The starting design is an 80-residue minibinder that pairs its first strand with a strand of the target and lays a helix on either side. The target is an Enterobacteriaceae protein described as implicated in DNA repair function with RecA and MutS. All structures and outcomes here are computed predictions, and none has been tested experimentally.

Target sequence: MSNNPYNQAKTTGELTKQVASALIDRRLRLTTAESCTGGSLAAALCAEADTAAFYDIGLITFSDRAKQKLLGVNASTLEKYSAVSRQTVEEMSTGALARFRGGYQHCY

Starting binder: MAVVVGAPEDAEPDTARRMFAEHGRPVGPGAQVLSRDPEVLRAARRLVRHLLRPLQRRIARRLRRLGYPPAAIRRAVRRV

In silico complex, binder last:
């Protein structure tokens, strides 16, 4: 089996480092929004030694109300397409970007 | 589902919707990655895809224990 826990953790670290390097080289910050992954993406990003250099904020919103309040997901989208839908993911990502623009370099 | 947003610090809210339309890329049925930069996009998609695999397996195992048929399990896993 190629998916033993050691190889999974090593590959996660390698892929996260590639993300970190790409962001740092371009002076970009990462914002993430998660639901059913329960924060596993944020955990991988925060395991990097220099997380503060490339990662701004991770939002974990499980309930429909949290998605509406923090990410601006429309109640009608959740009603029409459900929380597990491409339309909800689109609004979560645009909401995260609009509200948390990848850092505070500009704001202060 | 997992949502990854990469953005320049100077993006305006309306620009965010435009960026999603132009630069949003699916990772699978339940995840999107958004970046103007193709290298950031490629790297983030690889990471998200990698992290989703164990979650999909865990969901499948749980649904199997609850007695759901294979077709229903495949449908549920694809939504993640």
């Amino acid at each position: 089996m190629s998916n033993n826990p050691y190889n999974q953790a090593k590959t996660t670290g390698e892929l996260t480092k590639q993300v970190a390097s790409a962001l740092i080289d371009r002076r970009l910050r990462l914002t993430t929004a998660e639901s059913c992954t329960g924060g596993s993406l944020a955990a991988a990003l925060c395991a990097e030694a220099d997380t503060a250099a490339f990662y701004d904020i991770g939002l974990i919103t499980f309930s429909d109300r949290a998605k509406q309040k923090l990410l601006g997901v429309n109640a009608s989208t959740l009603e029409k397409y459900s929380a597990v839908s491409r339309q909800t993911v689109e609004e979560m990502s645009t909401g995260a970007l609009a509200r948390f623009r990848g850092g505070y370099q500009h704001c202060y | 589902m997992a949502v990854v947003v990469g953005a320049p610090e100077d993006a305006e809210p309306d620009t965010a919707r435009r960026m999603f339309a132009e630069h949003g890329r699916p990772v699978g049925p339940g995840a999107q990655v958004l970046s103007r930069d193709p290298e950031v996009l490629r790297a983030a998609r690889r990471l998200v895809r990698h992290l989703l695999r164990p979650l999909q397996r865990r969901i499948a195992r749980r649904l199997r224990r609850l007695g759901y048929p294979p077709a229903a399990i495949r449908r549920a896993v694809r939504r993640v």

The binder's Val3 and Val5 make backbone hydrogen bonds with target Ala33 and Thr31. Its first helix covers the target helix spanning Glu90 to Ala98, while its second runs along target Gln8 to Arg26. Each variant is built on the baseline, the best design so far, and compared with it.

What happens on changing binder leucine 47 to asparagine and leucine 51 to methionine? The variant underperforms badly in silico and is dropped. Leu47 sat among target Leu15, Thr16, Val19 and Leu41, with Leu51 also against that last residue. Afterward, the binder cannot be placed reliably. A polar amide in this greasy patch is a likely cause, though the substitutions are not tested separately.

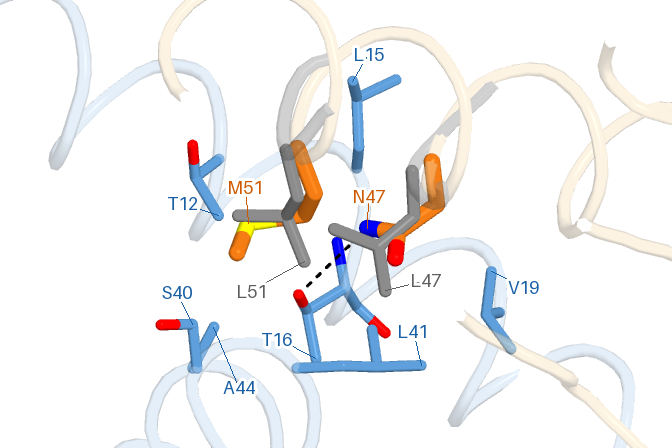
Leucine 47 to asparagine and leucine 51 to methionine, with old side chains gray, new ones orange, and target residues, including Leu15, Val19 and Leu41, blue. In every panel, a dashed line is a polar contact in that particular model; the text follows the consensus of the predictions, so the two can differ.

What about glutamate 9 to aspartate with alanine 11 to proline? Performance is about level, so the baseline stays. In this binder loop, Asp9 gains a salt bridge to target Arg101, while position 11 loses its backbone hydrogen bond to the same arginine. The two effects may cancel.

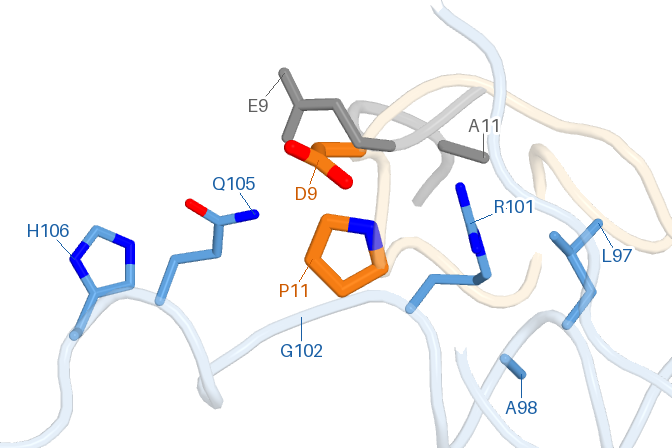
Glutamate 9 to aspartate and alanine 11 to proline, near target Ala98 and Arg101.

How does the design respond to alanine 7 to arginine and leucine 34 to valine? It outperforms the baseline in silico, and both substitutions are kept. These loop and strand positions only graze the target before and after, but the binder's first strand appears to slide by one residue. Its Val4 now pairs with target Thr31, and its Val5 meets target Leu23 and Leu28. That hydrophobic packing may explain the gain, though neither substitution can be credited alone.

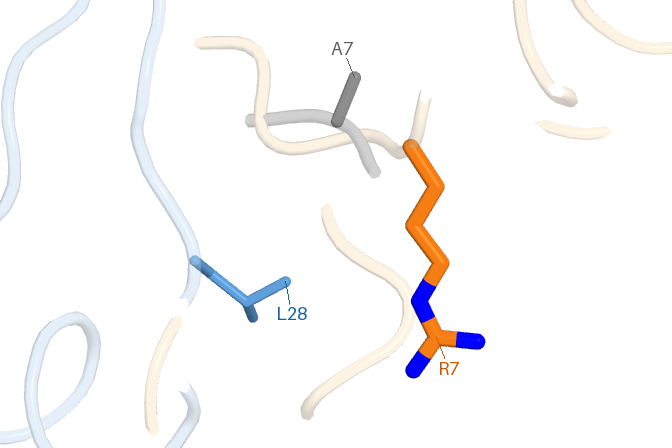
Alanine 7 to arginine beside target Leu28, with the old binder overlaid on the new pose.

Does valine 4 to phenylalanine, together with arginine 79 to glutamine, make a difference? Hardly any, and neither is kept. Phe4 preserves the backbone pairing, and its larger side chain adds contact with target Thr31 and Ala96. In the binder's third helix, Gln79 gives up a hydrogen bond to target Ser82, possibly offsetting that.

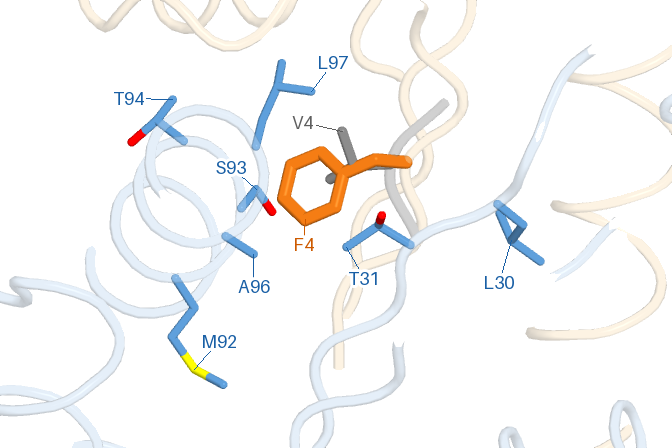
Valine 4 to phenylalanine among target Thr31, Ser93, Ala96 and Leu97.

What does phenylalanine 20 to valine do in the first helix? This variant outperforms in silico and becomes the baseline. Valine keeps the ring's contacts with target Glu90 and Ser93 and adds Thr94, while binder Gln32 gains a hydrogen bond to target Ser93. The smaller side chain may let the helices settle together more comfortably.

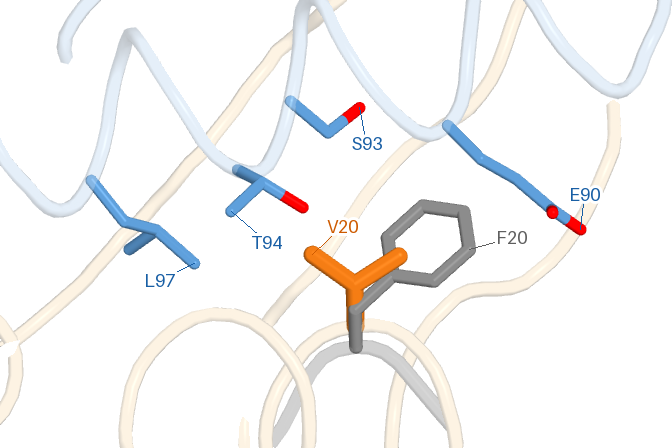
Phenylalanine 20 to valine, facing target Glu90, Ser93 and Thr94.

And leucine 55 to tyrosine, in the second helix? The result is essentially a tie, so leucine stays. It rests on target Cys36 and Thr37, whereas tyrosine leaves the cysteine and hydrogen bonds to target Ser40 and the Thr37 backbone. Polar contacts seem to compensate for the lost packing.

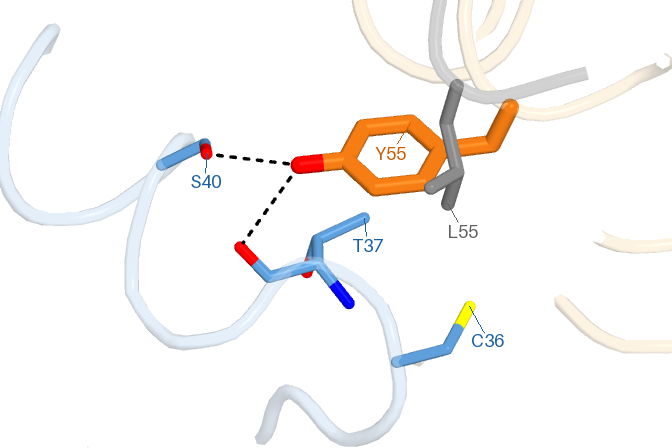
Leucine 55 to tyrosine, with target Cys36, Thr37 and Ser40.

What comes of glycine 28 to serine plus alanine 31 to serine? The pair outperforms the baseline in silico and is carried forward. Position 28, in the second strand, has no lasting target contact either way, and position 31, in the third, still only brushes target Val89. Elsewhere, binder Gln32 gains contact with target Glu90 and binder Arg79 hydrogen bonds to the backbone of target Val84, while other contacts fade. The benefit may be indirect, through the binder's own shape.

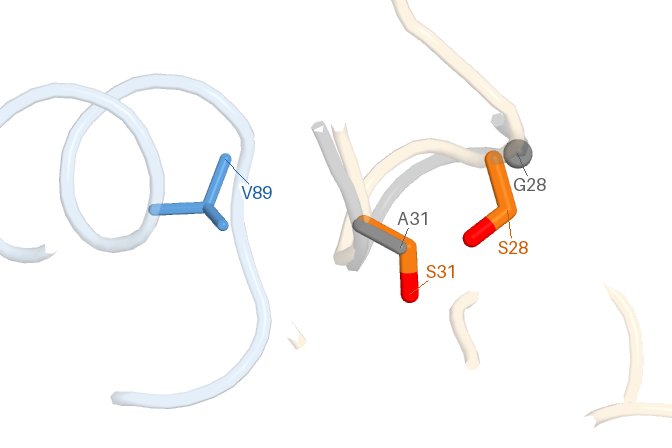
Glycine 28 to serine and alanine 31 to serine, with target Val89.

How does alanine 11 to proline fare alongside leucine 55 to arginine? It underperforms in silico, and the baseline stands. Position 11 moves from target Ala98 to Leu97, and Arg55 keeps target Cys36 but loses Thr37. Binder Arg79 also loses its hydrogen bonds to target Ser82 and Val84. Since the proline appeared earlier in a neutral pair, suspicion leans toward the new charge at 55, without proof.

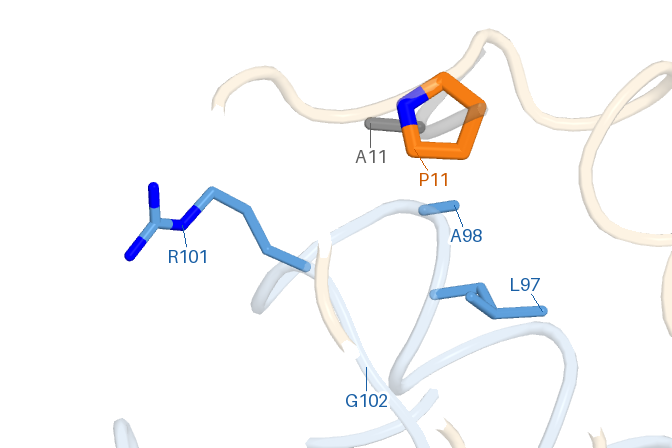
Alanine 11 to proline, near target Leu97, Ala98 and Arg101.

What if the second helix takes arginine 46 to isoleucine and leucine 47 to arginine? In silico, this underperforms by a wide margin and is discarded. Ile46 still touches target Leu15 but cannot hydrogen bond to Gln18. Arg47 finds polar partners in target Thr16 and Glu48 yet loses Leu41, and binder His50 lets go of target Thr12. As with asparagine, a polar group at 47 seems a poor replacement for leucine, even with a salt bridge.

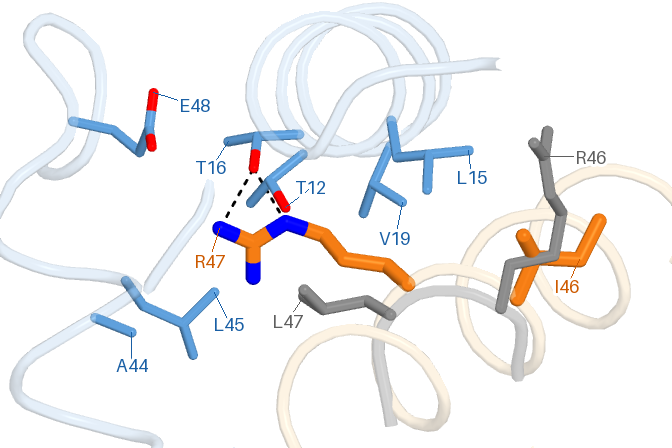
Arginine 46 to isoleucine and leucine 47 to arginine, with target Leu15, Thr16, Val19 and Glu48.

Do proline 29 to phenylalanine and proline 54 to serine change the picture? The variant performs much like the baseline and is not adopted. In its loop, Phe29 retains the backbone hydrogen bond to target Arg86 and adds contact with Val84 and Ser85. In the second helix, Ser54 hydrogen bonds to target Gln8, which proline simply leaned on. The extra contacts bring no evident advantage.

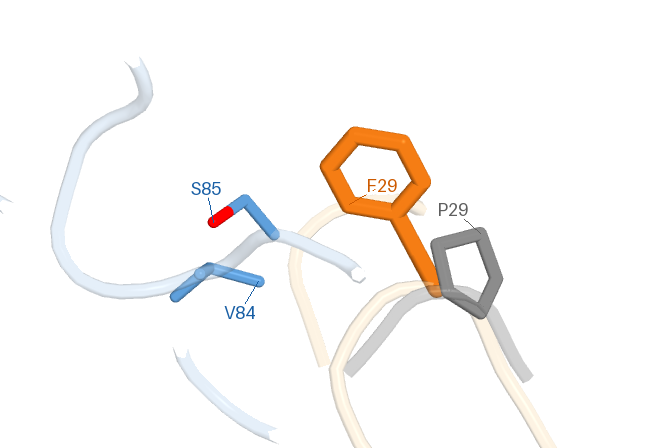
Proline 29 to phenylalanine beside target Val84 and Ser85.

What follows from methionine 1 to glutamate and aspartate 10 to glycine? The design underperforms severely in silico, so neither stays. Met1 lay against target Thr37 and Leu41, and Asp10 against target Leu97. Those contacts go, the binder shifts, and its Ala2 loses the backbone pairing with target Ala33. A charge may be unwelcome at methionine's largely nonpolar site, though glycine could also loosen the loop.

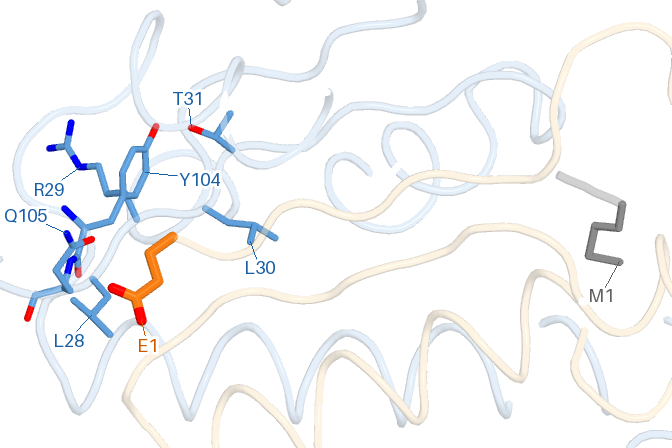
Methionine 1 to glutamate near target Leu28 and Arg29, with the old binder overlaid on the new pose.

How about glutamine 32 to leucine with alanine 44 to leucine? Little changes, and the baseline is retained. Leu32 stays against target Val89 and Glu90 but forfeits the hydrogen bond to Ser93. In the second helix, Leu44 reaches target Val19 and Leu30, where alanine made only glancing contact. Added packing may balance the lost bond.

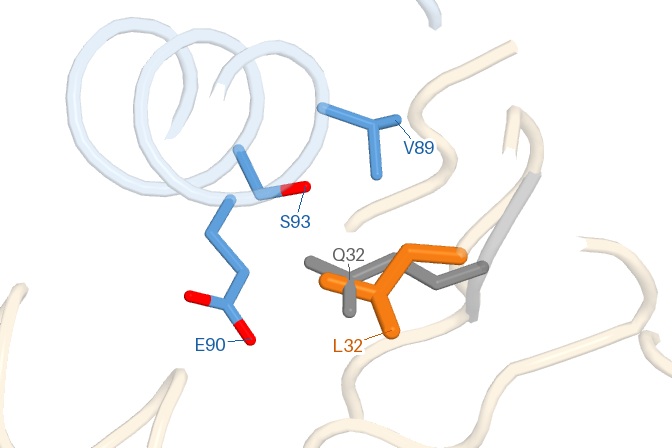
Glutamine 32 to leucine, with target Val89, Glu90 and Ser93.

What is the effect of aspartate 37 to tryptophan? It comes out roughly even and is set aside. This loop position trades its salt bridge with target Arg26 for ring packing against Arg26 and Leu28. Binder Glu39 takes over the salt bridge, which may cushion the change.

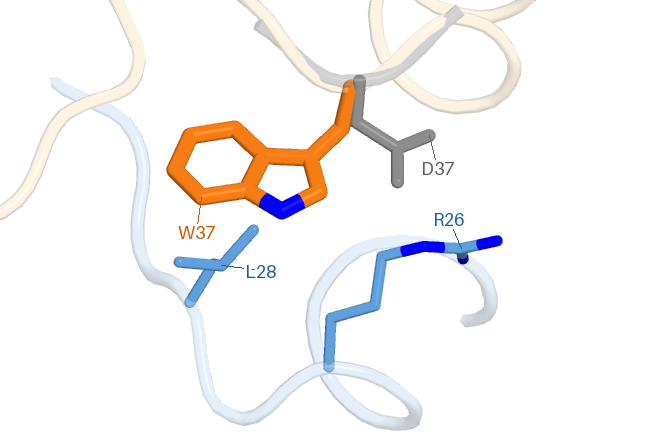
Aspartate 37 to tryptophan beside target Arg26 and Leu28.

Where do alanine 11 to glycine and alanine 44 to tyrosine lead? To a variant that underperforms in silico and is not kept. Gly11 largely loses alanine's contact with target Ala98, while Tyr44 reaches target Val19, Leu30 and Leu41. A floppier loop or a crowding ring could be responsible, but the contacts do not settle which.

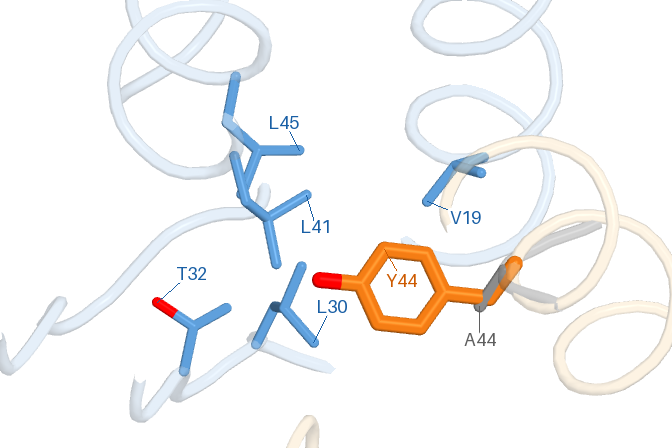
Alanine 44 to tyrosine among target Val19, Leu30 and Leu41.

What happens with methionine 1 to arginine and leucine 51 to lysine? The pair underperforms heavily in silico and is rejected. Both original side chains touched target Leu41, and neither replacement does. The binder moves, leaving Arg1 skimming target Thr31 and Lys51 against target Ser40. Again, the likely problem is charge replacing hydrophobic cover.

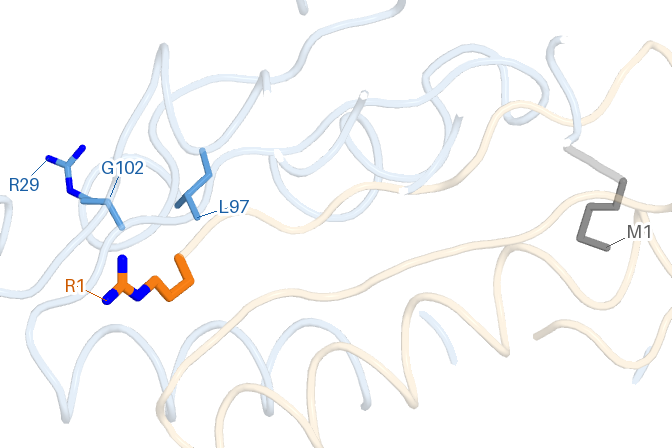
Methionine 1 to arginine near target Arg29 and Leu97, with the old binder overlaid on the new pose.

Does alanine 43 to serine matter? Not noticeably, and alanine remains. Either side chain fits against target Gln18 and Val19, suggesting that this spot on the second helix tolerates a small polar group.

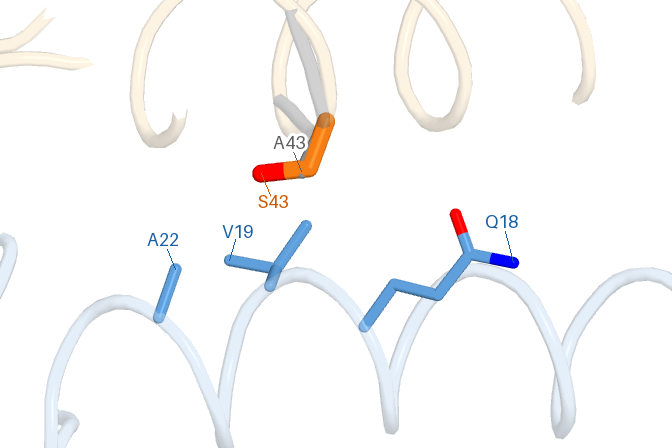
Alanine 43 to serine, with target Gln18, Val19 and Ala22.

The best design overall combines alanine 7 to arginine, phenylalanine 20 to valine, glycine 28 to serine, alanine 31 to serine and leucine 34 to valine. It far outperforms the start in silico, and its interface is predicted with confidence.

Final binder: MAVVVGRPEDAEPDTARRMVAEHGRPVSPGSQVVSRDPEVLRAARRLVRHLLRPLQRRIARRLRRLGYPPAAIRRAVRRV

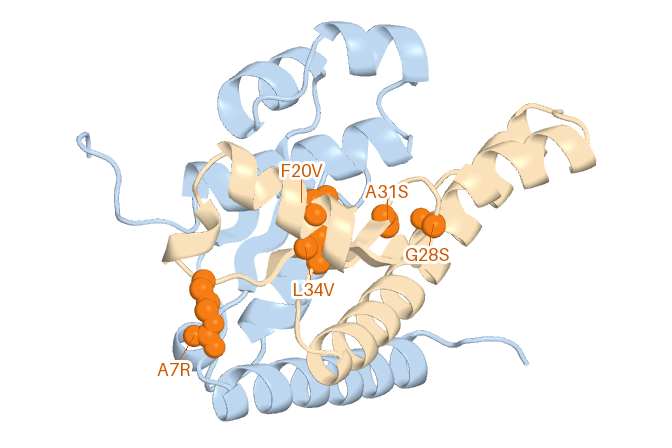
The whole final complex, with the target pale blue, the binder pale orange and side chains that differ from the start as orange spheres.

Against this target, the predictions favor a binder strand that pairs with target Thr31 and Ala33, and hydrophobic side chains at binder positions 1, 47 and 51 around target Leu41. Every large setback puts a polar or charged residue at one or more of those positions, although always within a double substitution. The favored design also has a compact valine at 20 and keeps hydrogen bonds from binder Arg46, His50 and Arg79 to target Gln18, Thr12 and Ser82, respectively.

There is more latitude at binder positions 37 and 43, and position 55 accepts leucine or tyrosine. Arginine at 55, tyrosine at 44 and glycine at 11 deserve caution, and extra bulk is no guarantee of progress. Above all, the predictions favor keeping charge away from the hydrophobic patch around target Leu41.